# Minibinder variants against an archaeal N-acetyltransferase domain

The target is an N-acetyltransferase domain-containing protein from unclassified Candidatus Bathyarchaeota.

Target sequence: MIVTKKRVNSQILYTILEIGSNETIGKATVTENHHTVRIHTIYIKPEFRGRGYGEKLMKIILEDFGDRPIFLSTHYGGVRFFRKYGFKPEVERSSNYSTLIGMVREP

Starting binder: MKKILDFMEVDPSKVSFSLIKELPNEKIYKASKVPLIVVVDKDGNLHGFDSDPDDGPINLTFPANQ

Backbone model:
């Protein structure tokens, strides 16, 4: 796979491409704000799932920013994935008023 | 909704959204033809998800103010 990184101001766009076809496998966007980092998007196309690309993309982000606290918001189904990389819920379960879960990874 | 589909490289004209749940602070939509759920929060931010538990997360957050 080929990984590209494009920075526009405080935002970085990661793109994973398939060798040969140059088809997009996945993308991620991250913002860097002084001492903290926020992951806004991380996405692997359905046809490329189950092949370790989500792990590879996450590890690339952590290589770049693992020395700082990293924040994100996810749905209950995504918590298991992010826990594997040291993310923990900022609060306990989502409330009856929201299905969104904030998570943080400490350096 | 178009921002999420454009990011996913999916033709917006081919996808419709159905409201499947409403909470006091959120509206939750399901997309046709793609494995996507979108949560619109009380501030209008868009959060797209897919329930692939292994290595294929969809976590797509877009600010509403546009």
């Amino acid at each position: 796979m080929i990984v590209t990184k494009k920075r526009v101001n405080s935002q970085i766009l990661y793109t994973i491409l398939e060798i040969g076809s140059n088809e997009t496998i996945g993308k991620a966007t991250v913002t860097e704000n002084h001492h903290t980092v926020r992951i806004h998007t991380i996405y692997i196309k359905p046809e490329f799932r189950g092949r370790g690309y989500g792990e590879k993309l996450m590890k690339i982000i952590l290589e770049d920013f693992g020395d700082r606290p990293i924040f994100l918001s996810t749905h209950y189904g995504g918590v298991r994935f992010f826990r594997k990389y040291g993310f923990k819920p900022e609060v306990e379960r989502s409330s009856n008023y929201s299905t969104l879960i904030g998570m943080v990874r400490e350096p | 909704m178009k921002k999420i589909l454009d990011f996913m490289e999916v033709d917006p004209s081919k996808v419709s959204f159905s409201l499947i749940k409403e909470l006091p602070n959120e509206k939750i939509y399901k997309a046709s033809k793609v494995p996507l759920i979108v949560v619109v929060d009380k501030d209008g931010n868009l959060h797209g998800f897919d329930s692939d538990p292994d290595d294929g997360p969809i976590n797509l957050t877009f600010p509403a103010n546009q």

All structures and binding effects here are computed estimates that would need testing by experiment.

## D6Q and F49H

The binder's D6, in the first helix, grazed target K27, while F49, in the fourth strand, lay against target T74, H75 and L100. Binding-wise, the variant was predicted to be essentially unchanged, and the starting design remained the running best. Q6 still grazed K27, but the smaller, more polar histidine kept only H75. The backbone hydrogen bond from binder P57 to target I44 also disappeared, without evident cost.

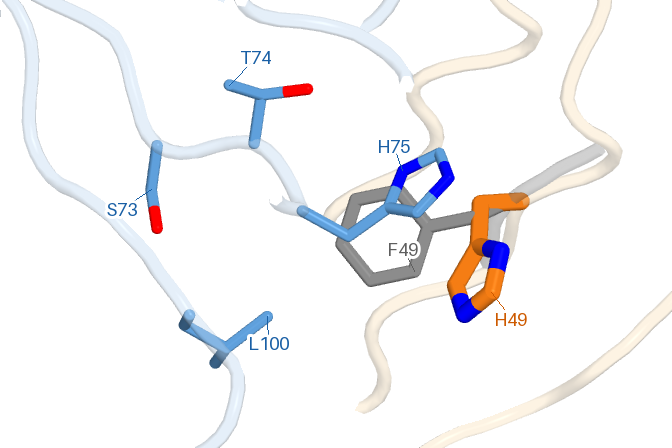
F49H near target T74, H75 and L100, with the old side chain gray, the new one orange and target residues blue. Each close-up shows one of several predicted models, with close polar atoms joined by dashes; the text counts only contacts that most of the models share.

## G56A

The binder's loop residue G56 only brushed target R49. Of the two, the running best and the G56A variant, neither was the better predicted binder. The added methyl reached target I44, perhaps offsetting the loss of the P57 backbone bond and of binder L60's contact with target Y43.

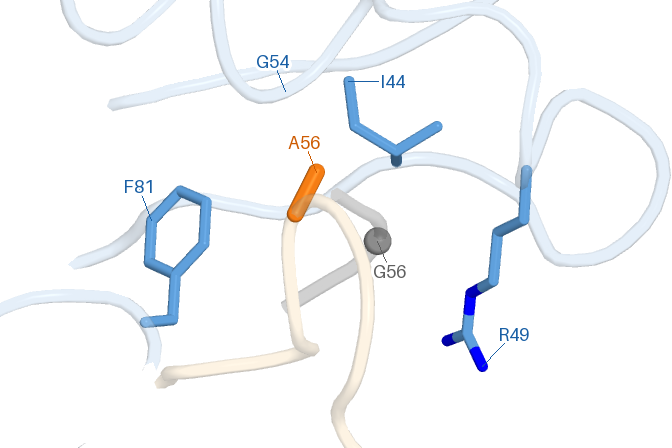
G56A with target I44, R49, G54 and F81.

## G56E

The same glycine near target R49 was replaced with glutamate. In this variant, modelled recognition of the target was intact but no better. E56 hydrogen-bonded to the backbone of target G54, while binder P35 left target P46 and the P57 backbone bond was again missing. The position apparently had room for either a methyl or an acid.

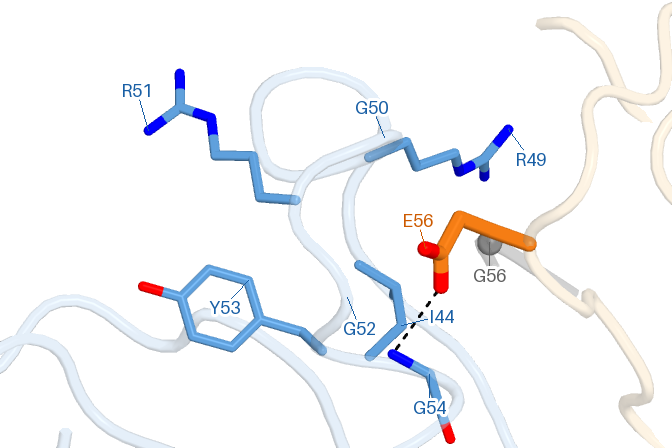
G56E with target I44 and R49 through G54.

## I58L

The binder's I58, in the fifth strand, rested on target Y43 and R49. The expectation was that I58L left binding about the same. Leucine kept Y43 and lost R49, and neighboring P57 gained target G54. Moving the side-chain branch seemed to matter little.

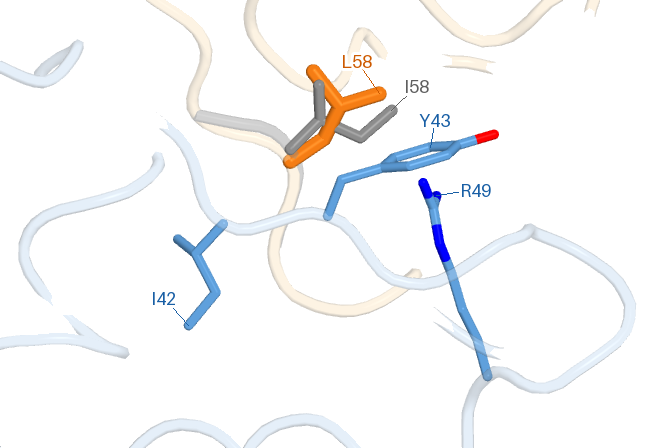
I58L with target I42, Y43 and R49.

## E26K and D54L

The binder's E26, in the second strand, hydrogen-bonded to target S98 and T99, including the T99 backbone; its loop residue D54 had no consistent partner. Binding-wise, the variant was predicted to be impaired and was set aside. It could not be placed reliably on the target. Lysine cannot accept hydrogen bonds as a carboxylate does, a plausible cause, although D54L may have contributed.

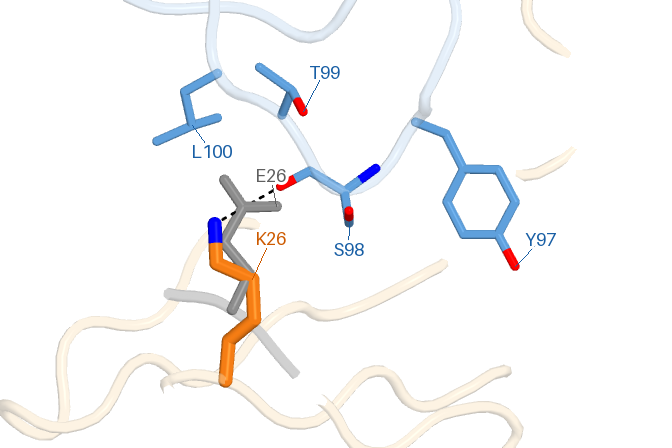
E26K with target Y97, S98, T99 and L100.

## D55T

The binder's loop residue D55 hydrogen-bonded to the backbone of target G50. Neither the running best nor the D55T variant emerged as the better computed binder. Threonine leaned on target R49 instead, suggesting that the original bond was replaceable.

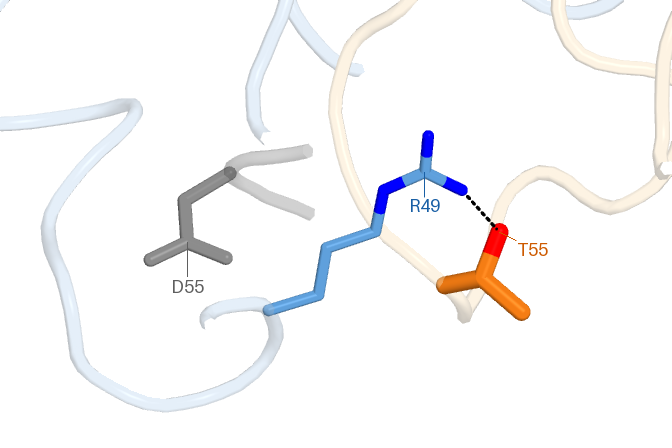
D55T beside target R49, with the old binder laid onto the new pose.

## I58M

Methionine replaced the binder isoleucine that touched target Y43 and R49. Predicted recognition of the target held steady. Like leucine, methionine kept only Y43, and here the P57 backbone bond was lost. A hydrophobic chain against the tyrosine ring seemed sufficient, whatever its shape.

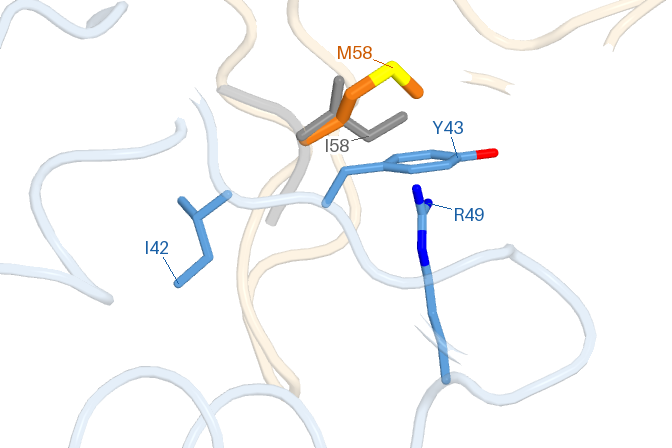
I58M with target I42, Y43 and R49.

## E9A and F62S

The binder's loop residue E9 formed salt bridges with target K27 and K45 and a hydrogen bond with T24, while F62, in the fifth strand, covered target T41. Together, the replacements were expected to weaken binding and were not kept. No dependable binding arrangement emerged. Losing charge pairing, aromatic cover or both could have been responsible.

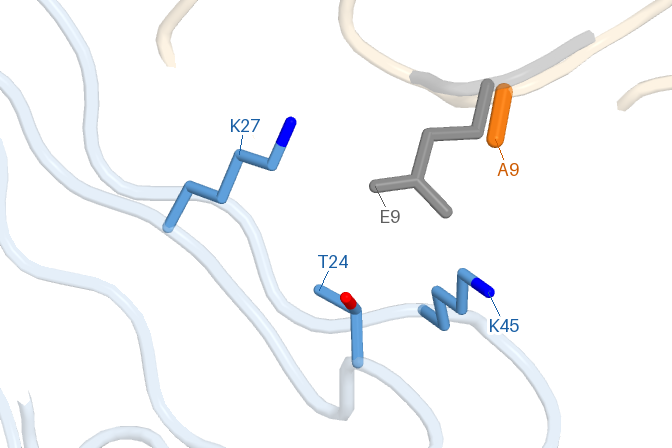
E9A with target T24, K27 and K45.

## L23T

The binder's L23, in the first strand, skimmed target N96, Y97 and T99. Binding-wise, the L23T variant was modelled as unchanged. Threonine found no lasting partner, and binder P24 and N25 both left target Y97, so those contacts probably contributed little.

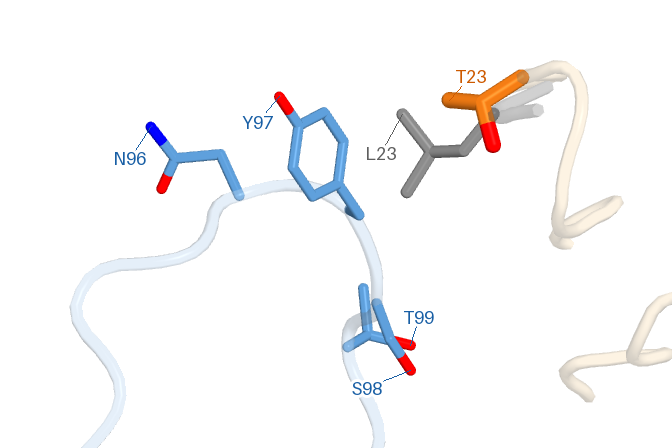
L23T with target N96 through T99.

## F7Y

The binder's F7, in the first helix, lay across target K27, T29 and T41, with a backbone hydrogen bond to K27. Of the two designs, the better predicted binder was the F7Y variant, which became the running best.

Tyrosine kept the K27 and T41 contacts, traded T29 for Y43 and added a hydrogen bond to T41. Binder M8 also gained a backbone bond to target Y43, although I58, L60 and F62 lost some packing. The ring with a hydroxyl probably suited a target strand surface that offered both carbon to cover and a polar partner.

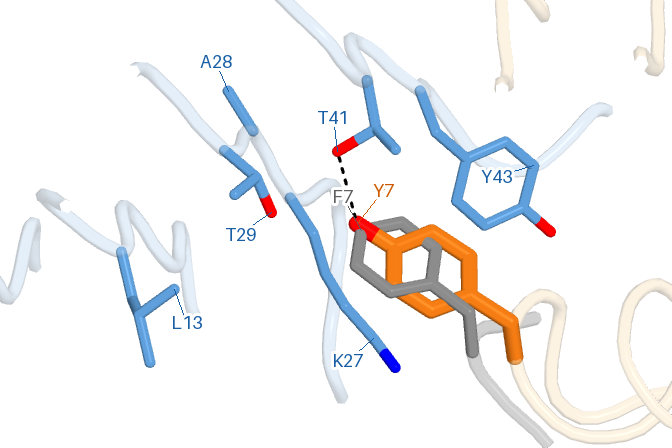
F7Y with target K27, T29, T41 and Y43.

## N59S and L60M

In the binder's fifth strand, N59 paired its backbone with target I42, hydrogen-bonded to T74 and the S73 backbone, and nestled against T74 and F82. Binder L60 touched target T41. In this variant, computed recognition of the target was poorer, so the running best stood.

Serine retained I42, S73 and F82 but lost T74 entirely, while methionine added Y43. The binder's D55 also lost contacts around target G52. Serine's shorter reach was a likely cause, though the replacements were not tested separately.

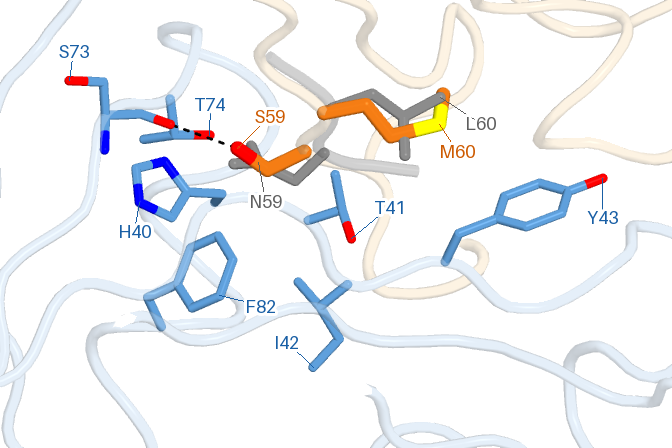
N59S and L60M with target T41, I42, Y43, S73, T74 and F82.

## E9L and P35E

The binder's E9 paired with target K27 and K45, and its loop residue P35 sat against target P46. The prediction was that these replacements left binding much as it was. L9 touched target T24, E35 had no stable partner, and binder F62 regained target T41. The salt bridges thus seemed dispensable here, casting some suspicion on F62S in the earlier pair.

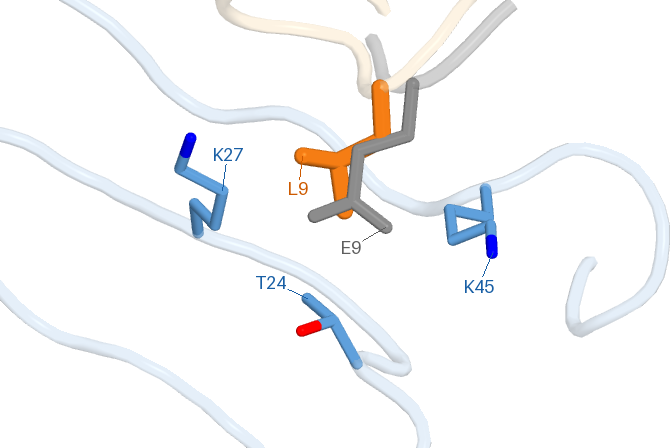
E9L with target T24, K27 and K45.

## Y7L

The binder's Y7 contacted target K27, T41 and Y43, with hydrogen bonds to K27 and T41. Binding-wise, the Y7L variant was computed to be impaired, and tyrosine stayed. Leucine touched T41 and made a backbone bond to Y43, but lost K27 and the T41 hydrogen bond; binder M8 lost its own bond to Y43. Leucine probably lacked both the ring's breadth and the hydroxyl's polarity.

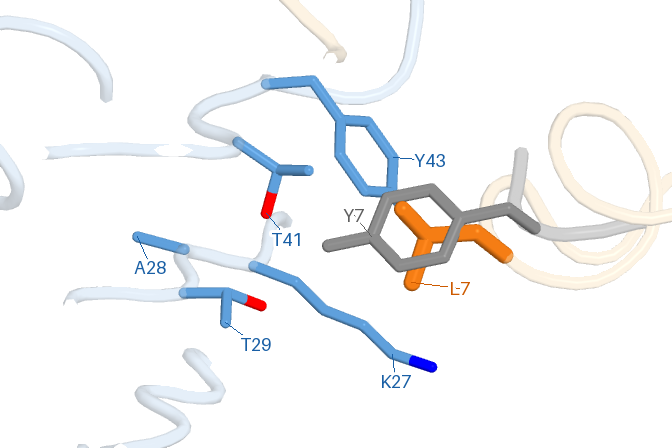
Y7L with target K27, T29, T41 and Y43.

## E26I and F49Y

The binder's E26 bonded to target S98 and T99, and F49 rested against target T74, H75 and L100. Of the two designs, the running best was by far the better predicted binder. The variant's position on the target was uncertain. Isoleucine removed the side chain's hydrogen bonding, and tyrosine may have pushed a hydroxyl into a tight space; either could have mattered.

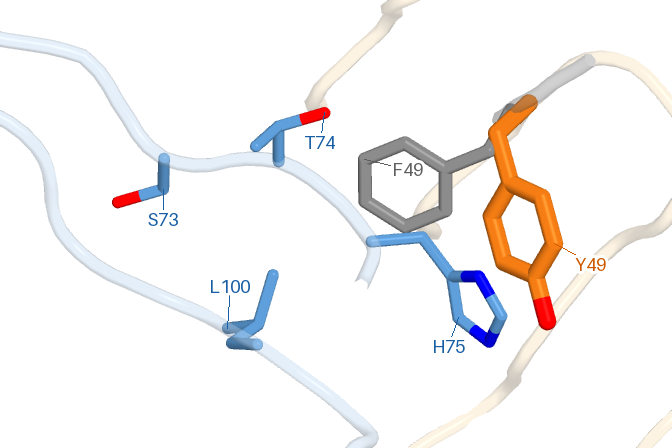
F49Y with target S73, T74, H75 and L100.

## F49L and L60P

These replacements changed the binder's F49, against target T74, H75 and L100, and L60, against target T41. Predicted recognition of the target was much poorer, and the variant was dropped. The modelling gave no trustworthy complex. Proline lacks a backbone NH and could have distorted the strand that pairs with the target, while leucine removed the ring at 49.

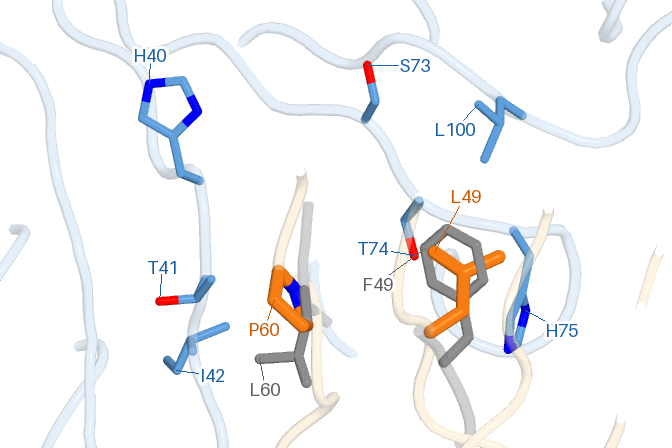
F49L and L60P with target T41, I42, T74, H75 and L100.

## P53Y

The binder's loop residue P53 touched G77 in a target helix. The P53Y replacement was expected to leave binding unchanged. Tyrosine spread over target G77 and G78, while binder E26 lost its packing against target T99. The contacts did not reveal why the wider coverage brought no gain.

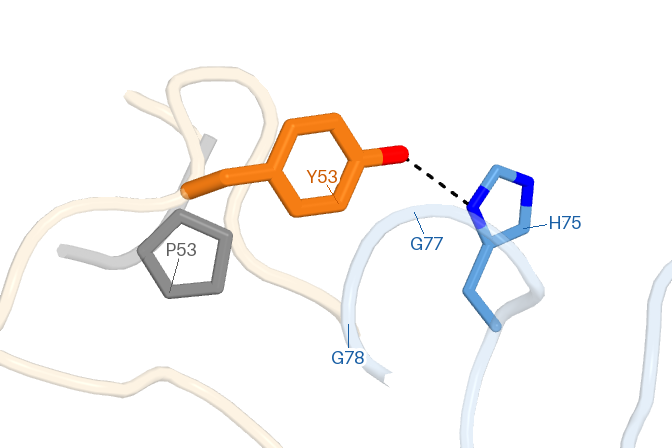
P53Y with target H75, G77 and G78.

## F49Y and L60D

Tyrosine again replaced the binder's F49 beside target T74, H75 and L100, now with aspartate replacing L60 beside target T41. Binding-wise, the variant was predicted to be severely impaired and was discarded. It had no reliable placement. Aspartate put a charge at a hydrophobic contact and suits strands poorly, but F49Y, never tested alone, remained a suspect too.

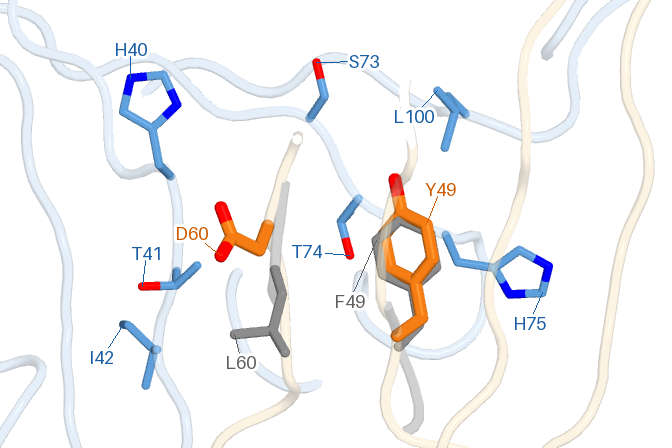
F49Y and L60D with target T41, I42, T74, H75 and L100.

## H47L and L60Q

The binder's H47, in the fourth strand, touched target L100, and L60 touched target T41. Of the two designs, the running best was the better modelled binder by a wide margin. The variant settled into no convincing arrangement. Glutamine may have been too polar for position 60, though losing the histidine could also have explained the drop.

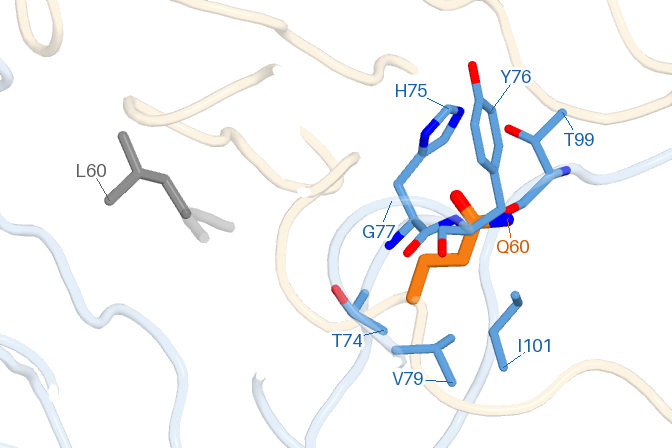
L60Q with target T74 through G77, T99 and I101, with the variant laid onto the earlier design's pose.

## V34I and P57L

The binder's loop residue V34 had no regular target contact. Its P57, in the fifth strand, lay against target I42, I44 and F81 and shared a backbone hydrogen bond with I44. In this variant, predicted recognition of the target was far better, making it the running best.

I34 stayed clear of the target. L57 kept proline's partners and added target G54, while binder F62 regained target T41 and D55 lost several loop contacts. Leucine probably filled the hydrophobic site more fully and, having a backbone NH, suited strand pairing better. An indirect contribution from V34I could not be excluded.

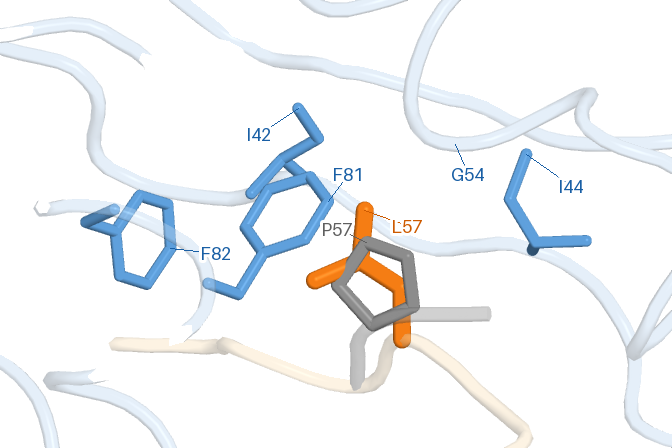
P57L with target I42, I44, G54, F81 and F82.

## The resulting design

The best design overall carried F7Y, V34I and P57L. It had a confidently modelled interface and was predicted to bind far better than the start.

Final binder: MKKILDYMEVDPSKVSFSLIKELPNEKIYKASKIPLIVVVDKDGNLHGFDSDPDDGLINLTFPANQ

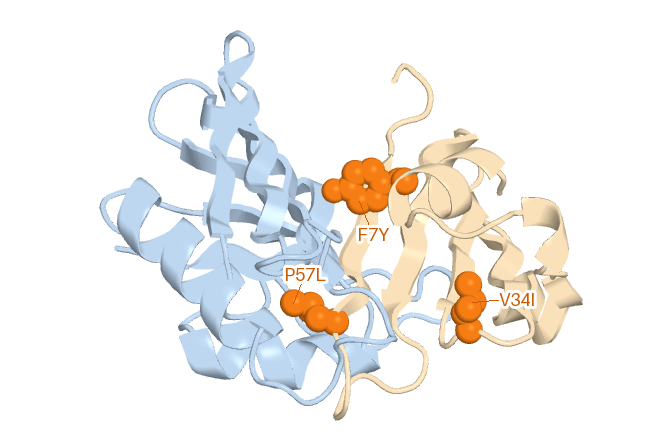
The final complex, with the target pale blue, the binder pale orange and side chains that differ from the start as orange spheres.

## What this target wants from a binder

The predictions favored a binder strand running along target H40 to I44, joined by backbone bonds from binder positions 57, 59 and 61. On that strand they favored leucine at 57, accompanied by V34I, facing target I42, I44 and F81; asparagine at 59, reaching target S73 and T74; and hydrophobic residues at 58, 60 and 62 over target T41 and Y43. The clearest single preference was tyrosine at binder position 7, covering target K27, T41 and Y43 and hydrogen-bonding to T41.

Paired replacements gave weaker support for keeping binder E26 against target S98 and T99, and H47 and F49 against target L100, although histidine was tolerated at 49. Binder positions 6, 9, 23, 35, 53, 55 and 56 accepted changes without net gain.

The predictions argued against leucine at binder position 7. With the caveat that each came with another replacement, they also disfavored proline or polar residues at 60, serine at 59 or 62, tyrosine or leucine at 49, and loss of the carboxylate at 26.